# Side-chain substitutions in a minibinder against EutQ

The target was ethanolamine utilization protein EutQ from Alphaproteobacteria, possibly a single domain of it.

Target sequence: MRAVEHFPYRDLPLIRCEVPGGATRIARVVNASNSRHMGGGIEMAENVRYQWTTLYDEILFIHKGSMLVRTQGRELELGPGDILWLPEGAELDYDFTGRACEYFYALHPFDWAAKHGMKEP

Starting binder: MYVVYMDLDPKELKEFKKNPKKLMKKYVKKHQDDEEEAKELLKAIDSMPPKYQKRIFEYKDDDGNLRYYVIVQF

Here is the predicted structure of the unmutated complex.
Amino acid sequence: MRAVEHFPYRDLPLIRCEVPGGATRIARVVNASNSRHMGGGIEMAENVRYQWTTLYDEILFIHKGSMLVRTQGRELELGPGDILWLPEGAELDYDFTGRACEYFYALHPFDWAAKHGMKEP
Amino acid sequence: MYVVYMDLDPKELKEFKKNPKKLMKKYVKKHQDDEEEAKELLKAIDSMPPKYQKRIFEYKDDDGNLRYYVIVQF
Repeated sequence: MRAVEHFPYRDLPLIRCEVPGGATRIARVVNASNSRHMGGGIEMAENVRYQWTTLYDEILFIHKGSMLVRTQGRELELGPGDILWLPEGAELDYDFTGRACEYFYALHPFDWAAKHGMKEP
Repeated sequence: MYVVYMDLDPKELKEFKKNPKKLMKKYVKKHQDDEEEAKELLKAIDSMPPKYQKRIFEYKDDDGNLRYYVIVQF
């Protein structure tokens, strides 16, 4: 029987990536060690801007702050309470310039990197 | 797992997108002072799989010039 697990917000195992002028942090609390299908956790970003293409289906829920997402010729401003649906193959420009954002994410499948011959960061 | 960090201008980013391994090796040769570490990285880049993870962070330097901080993991 797989355990039900609690991940208190104040004790999240955040992994930090610093870049010029900003940083991202991620706690991948639902992963290969405890899940058969989904991945998920909390991601945080401040004063960064980067491009990403999803290799998975993903849903985000904005907990704190704000972000801009540019995709499909559109610019979306997201704030607390907003949900973003990201189908596999979505091409995104995540923009946290001059701001910070924290969001819950869930994605499927949890092993997307392995299925594409890649190594997870 | 290997990680290569590069700080590129727009011309170098264009070169990276055209031929990732070539630009990465050029960068390591130019910027890695430790001869043994450079040798190991160059060998690893030659063996880099066709699919690898990269993140391209856009920023402006102190003079306002557009730059890219690129992280490649393979």

All structures and binding effects were predicted from modelled interfaces, not measured.

## 1. Binder positions 57 and 73

Glutamate in place of Phe57, with aspartate in place of Gln73, was predicted to weaken the interaction greatly. Phe57, on strand 2, had rested against target Val19, Thr24, Val48 and Tyr50; Gln73, on strand 3, had no steady contact. The variant could not be placed reliably, plausibly because a charge suited that largely nonpolar patch poorly. The starting design remained the current lead.

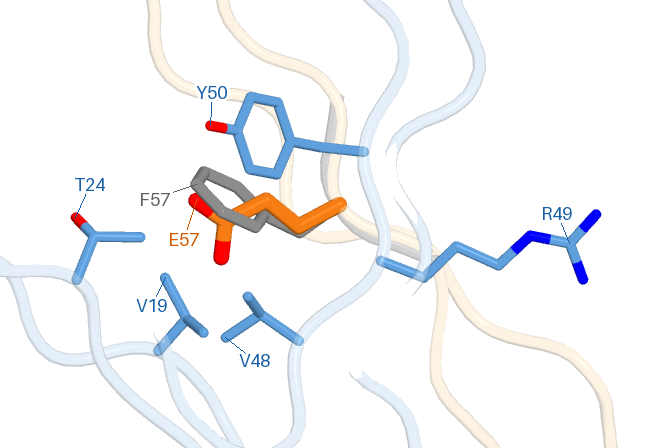
Glutamate in place of Phe57, overlaid on the earlier pose near target Val19, Val48 and Tyr50, with the old side chain gray, the new orange and target residues blue. Only one of the repeated predictions is pictured each time, with dashes for its possible hydrogen bonds; the discussion ignores those that don't recur across predictions.

## 2. Binder position 69

Histidine in place of Tyr69 gave a predicted affinity loss. This strand 3 tyrosine had covered target Val19 and Pro20. The smaller, more polar ring probably covered them less well, and the binding arrangement became uncertain.

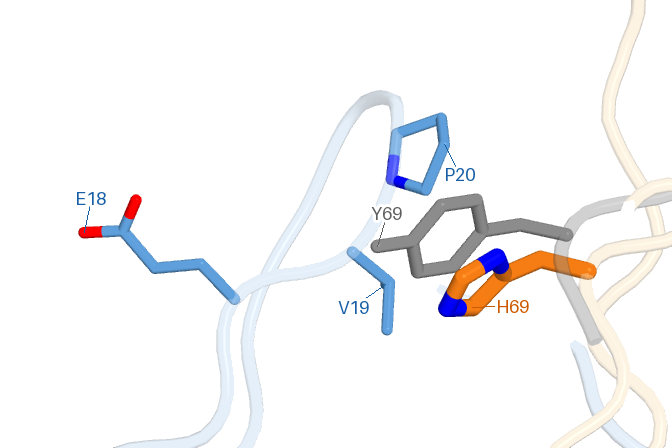
Histidine in place of Tyr69, near target Val19 and Pro20.

## 3. Binder position 69

For modelled binding, glutamine in place of Tyr69 was strongly detrimental. Again no dependable pose emerged. Together with the histidine result, this suggested that target Val19 and Pro20 preferred a broad aromatic face to a polar amide.

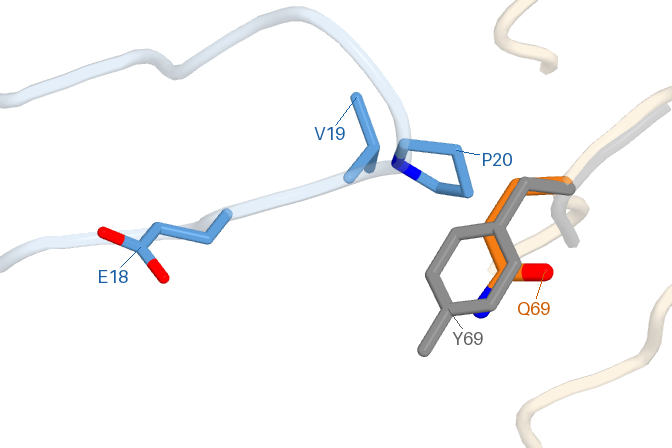
Glutamine in place of Tyr69, near target Val19 and Pro20.

## 4. Binder positions 51 and 56

The variant with leucine in place of Lys51 and glutamine in place of Ile56 probably bound far worse, according to the prediction. Lys51, in a loop, had leaned on target His116, while Ile56, on strand 2, only grazed target Arg49, Tyr50 and Gln51. With no trustworthy complex, the contacts could not apportion the loss.

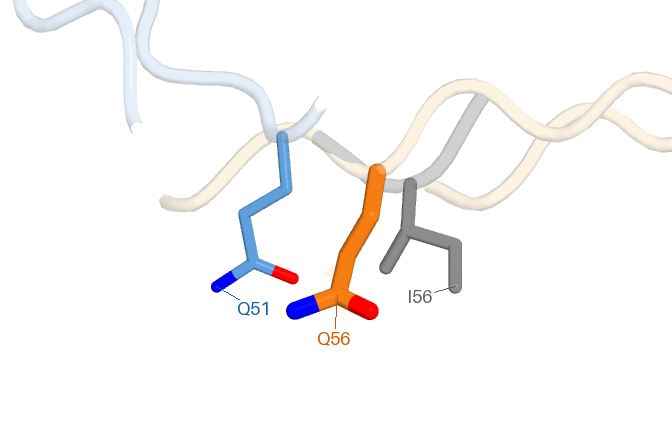
Glutamine in place of Ile56, near target Gln51.

## 5. Binder positions 56 and 57

Tryptophan in place of Ile56, with tyrosine in place of Phe57, weakened the predicted interaction. The pose was unresolved. Either the bulky indole or the new hydroxyl near target Val19 and Val48 could have disturbed the fit of strand 2.

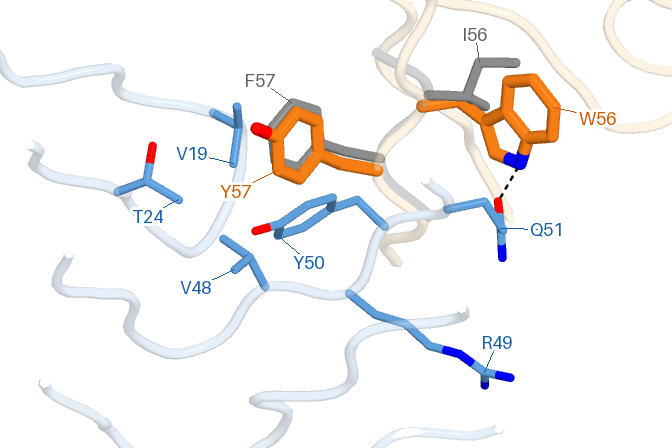
Tryptophan in place of Ile56 and tyrosine in place of Phe57, near target Val19, Val48, Tyr50 and Gln51.

## 6. Binder positions 51 and 73

Isoleucine in place of Lys51, with tyrosine in place of Gln73, left predicted affinity about level. Ile51 scarcely reached target His116, but Tyr73 met target Pro121, and binder Gln53 gained a hydrogen bond to the backbone of target Thr53. Losses and gains may have cancelled, and the current lead stayed.

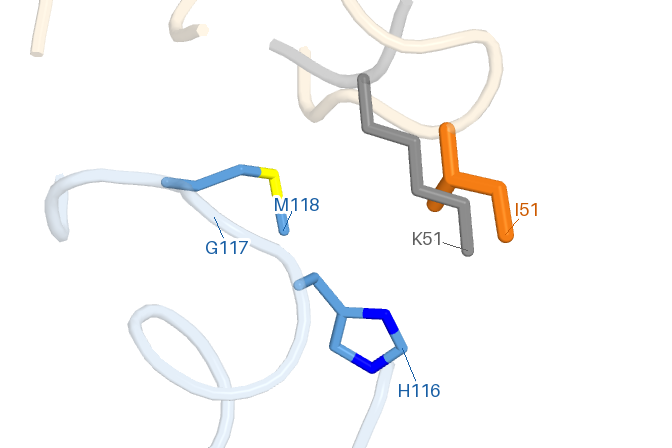
Isoleucine in place of Lys51, near target His116, Gly117 and Met118.

## 7. Binder positions 1 and 56

Tyrosine in place of both Met1 and Ile56 was highly detrimental to computed binding. Met1, in the terminal loop, had only brushed target Lys119. The variant found no reliable placement, and the slight original contacts of both residues did not explain why.

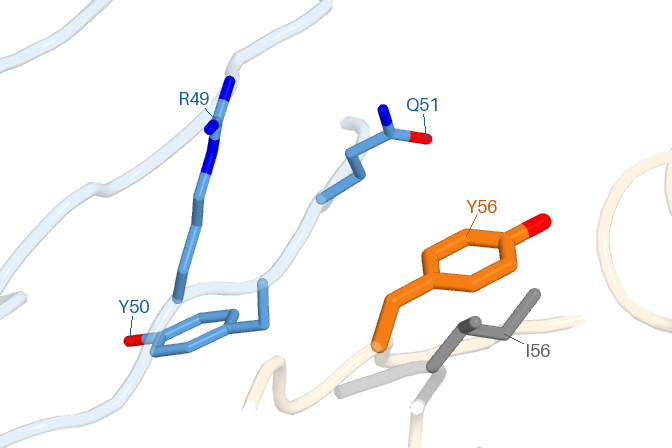
Tyrosine in place of Ile56, near target Arg49, Tyr50 and Gln51.

## 8. Binder positions 53 and 73

The variant with alanine in place of Gln53 and glycine in place of Gln73 was predicted to bind better. Gln53, on strand 2, had touched target Trp52 and Met118; alanine nestled among target Trp52, Trp112 and Pro121. Gly73 lightly touched target Met118, Lys119 and Pro121.

Binder Val3 also reached target Lys119, and binder Arg55 lay against target Pro121 and hydrogen-bonded to its backbone. Trimming the side chains apparently let the target's C-terminal loop settle closer. This variant became the current lead.

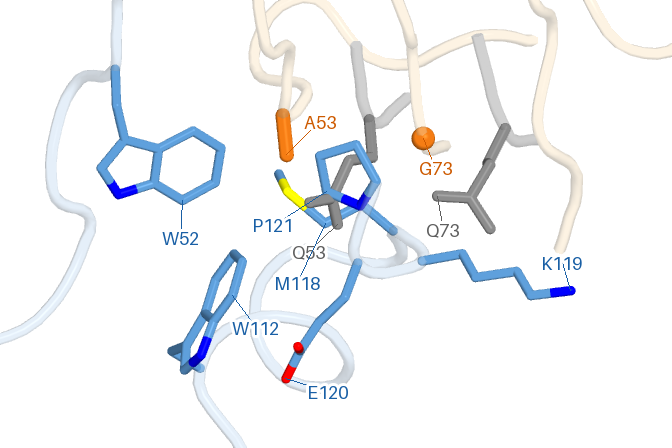
Alanine in place of Gln53 and glycine in place of Gln73, near target Trp52, Trp112, Lys119 and Pro121.

## 9. Binder positions 3 and 74

Threonine in place of Val3, with leucine in place of Phe74, strengthened the modelled interaction. On strand 1, threonine kept valine's branched shape while adding a hydrogen bond to target Lys119. At the end of strand 3, leucine fitted against target Met118, which phenylalanine had only skimmed.

Binder Pro49 also reached target Met118, although binder Ala53 lost target Trp52. Either substitution could have supplied the gain, and both entered the current lead.

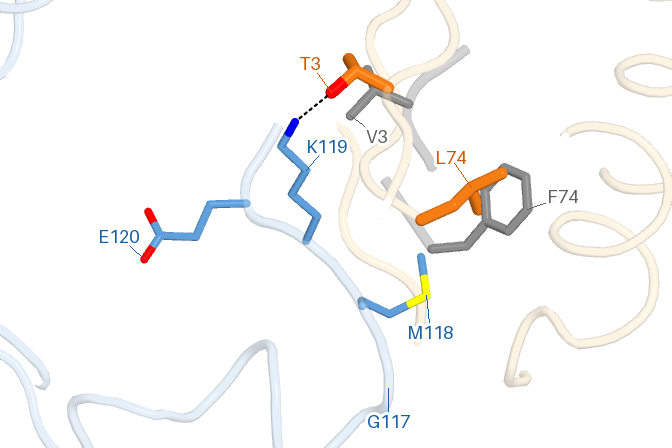
Threonine in place of Val3 and leucine in place of Phe74, near target Met118 and Lys119.

## 10. Binder positions 54 and 73

Proline in place of Lys54, with glutamine in place of Gly73, brought a predicted drop in affinity. Position 54, on strand 2, stayed marginal to the interface. Gly73 had formed a backbone hydrogen bond with target Lys119; glutamine instead bonded to the backbone of target Glu120 and touched target Pro121. Binder Thr3 lost its bond to target Lys119, suggesting a shifted target loop.

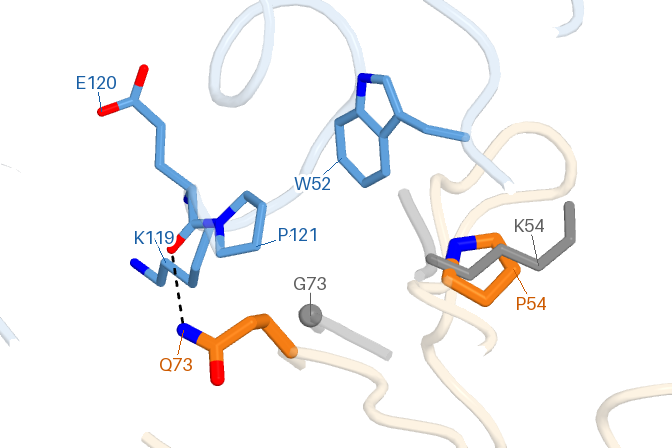
Proline in place of Lys54 and glutamine in place of Gly73, near target Trp52, Lys119, Glu120 and Pro121.

## 11. Binder positions 71 and 73

In the prediction, tyrosine in place of Ile71 with leucine in place of Gly73 was severely detrimental. Ile71, on strand 3, had supported target Pro121. Enlarging both residues may have crowded the target's loop, though no credible pose was available to show it.

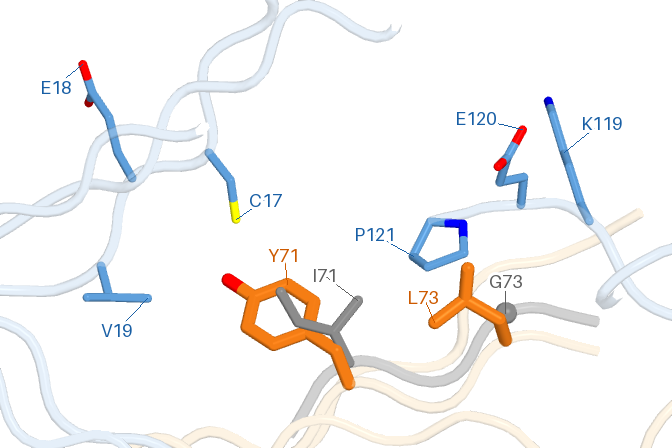
Tyrosine in place of Ile71 and leucine in place of Gly73, near target Val19, Lys119 and Pro121.

## 12. Binder position 58

The variant with isoleucine in place of Glu58 was expected to bind far worse. Glu58, on strand 2, had lain against target Arg49, paired with its backbone and, in the starting design, formed a salt bridge with it. The pose became unreliable. Isoleucine could still offer backbone bonds, so the missing negative charge was a likely cause.

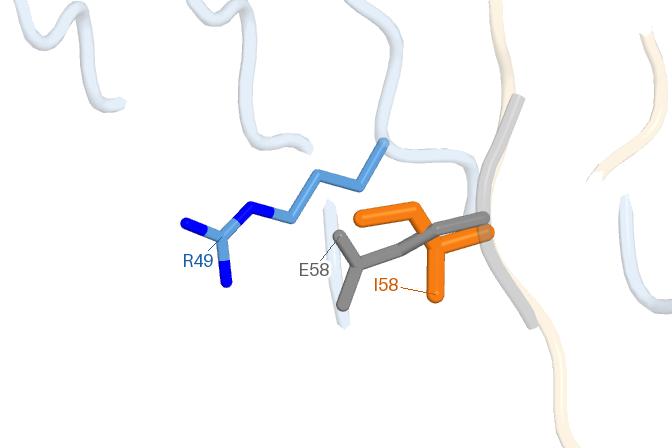
Isoleucine in place of Glu58, overlaid on the earlier pose near target Arg49.

## 13. Binder positions 51 and 56

Isoleucine in place of Lys51, with glutamine in place of Ile56, sharply weakened the predicted interaction. In the current lead, Lys51 touched target Leu55 and His116, while Ile56 lay against target Gln51 and paired with its backbone. No convincing complex formed. Isoleucine at 51 had been tolerated in variant 6, so suspicion fell on glutamine, which favors strands less than isoleucine does.

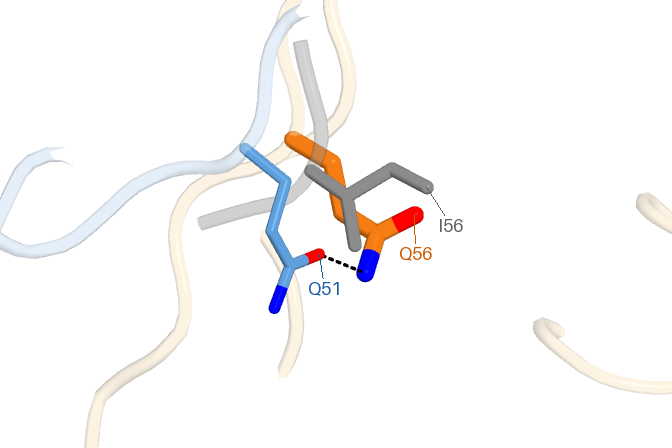
Glutamine in place of Ile56, near target Gln51.

## 14. Binder position 54

Alanine in place of Lys54 produced a predicted affinity gain. Both residues made only glancing contact with target Gln51, Trp52 and Pro121, but binder Ala53 regained target Trp52. Removing a long, charged side chain may have eased the local fit, although the contacts explained little. The variant became the current lead.

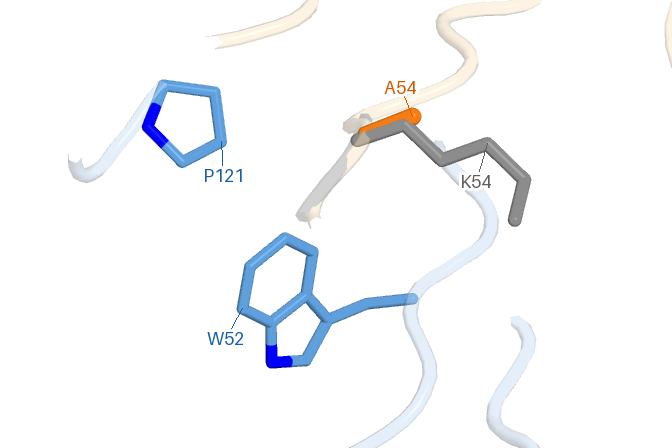
Alanine in place of Lys54, near target Trp52 and Pro121.

## 15. Binder position 3

For computed binding, lysine in place of Thr3 was detrimental. Lysine reached target Pro121 but gave up the hydrogen bond to target Lys119, and binder Ala53 lost target Met118. A positive charge probably made a poorer partner for the target's lysine than a small hydroxyl.

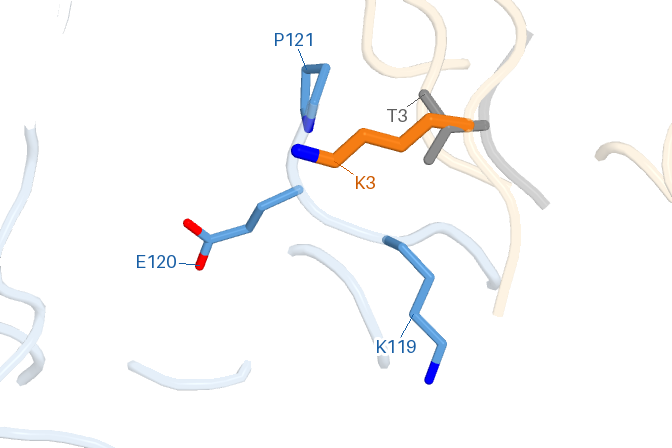
Lysine in place of Thr3, near target Lys119, Glu120 and Pro121.

## 16. Binder position 73

The variant with glutamine in place of Gly73 was predicted to bind worse. Glutamine touched target Lys119, but the bonds to it from the binder's position 73 backbone and Thr3 disappeared, and binder Ala53 lost target Pro121. This lone substitution supported a role for glycine in letting the target's loop approach.

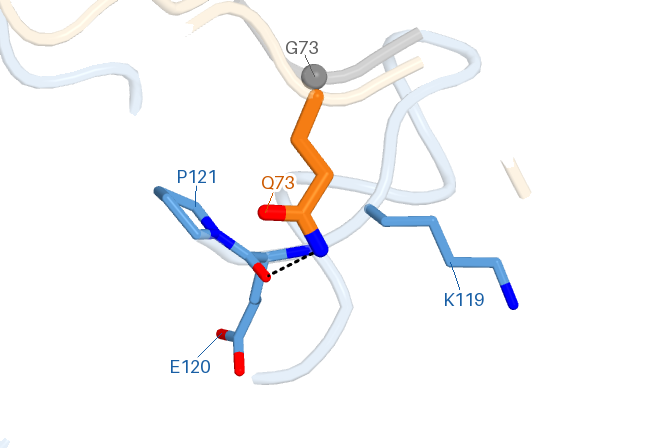
Glutamine in place of Gly73, near target Lys119, Glu120 and Pro121.

## What the predictions favored

Variant 14 was the best design, carrying Thr3, Ala53, Ala54, Gly73 and Leu74. It had a confidently modelled interface and far better predicted binding than the start.

Final binder: MYTVYMDLDPKELKEFKKNPKKLMKKYVKKHQDDEEEAKELLKAIDSMPPKYAARIFEYKDDDGNLRYYVIVGL

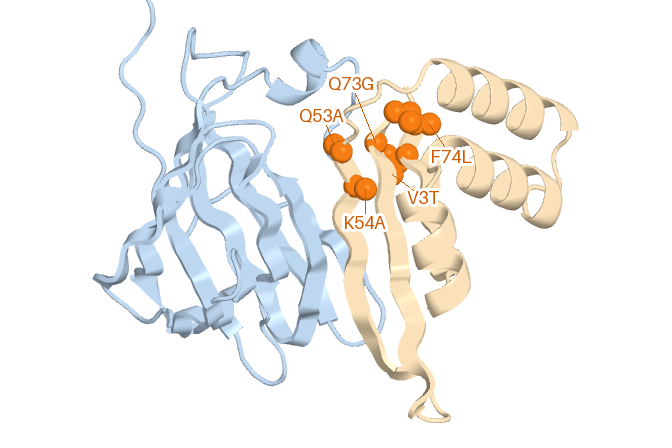
The final complex, with the target pale blue, the binder pale orange and side chains differing from the start as orange spheres.

The predictions favored a binder strand paired with target Arg49 and Gln51, with isoleucine at 56 and an acidic residue at 58. Aromatic binder residues Phe57 and Tyr69 covered the nonpolar patch around target Val19, while binder Arg55 hydrogen-bonded to target Thr24 and the backbone of target Pro121.

Near target Trp52 and the C-terminal loop, they favored alanine at binder positions 53 and 54, glycine at 73, a small hydroxyl at 3, and aliphatic side chains at 71 and 74. The evidence for 53, 56, 57, 71 and 74 came only from paired substitutions.

They argued against smaller polar residues at 69, losing the acid at 58, lysine at 3 and glutamine at 73, and less directly against replacing Ile56 or Phe57.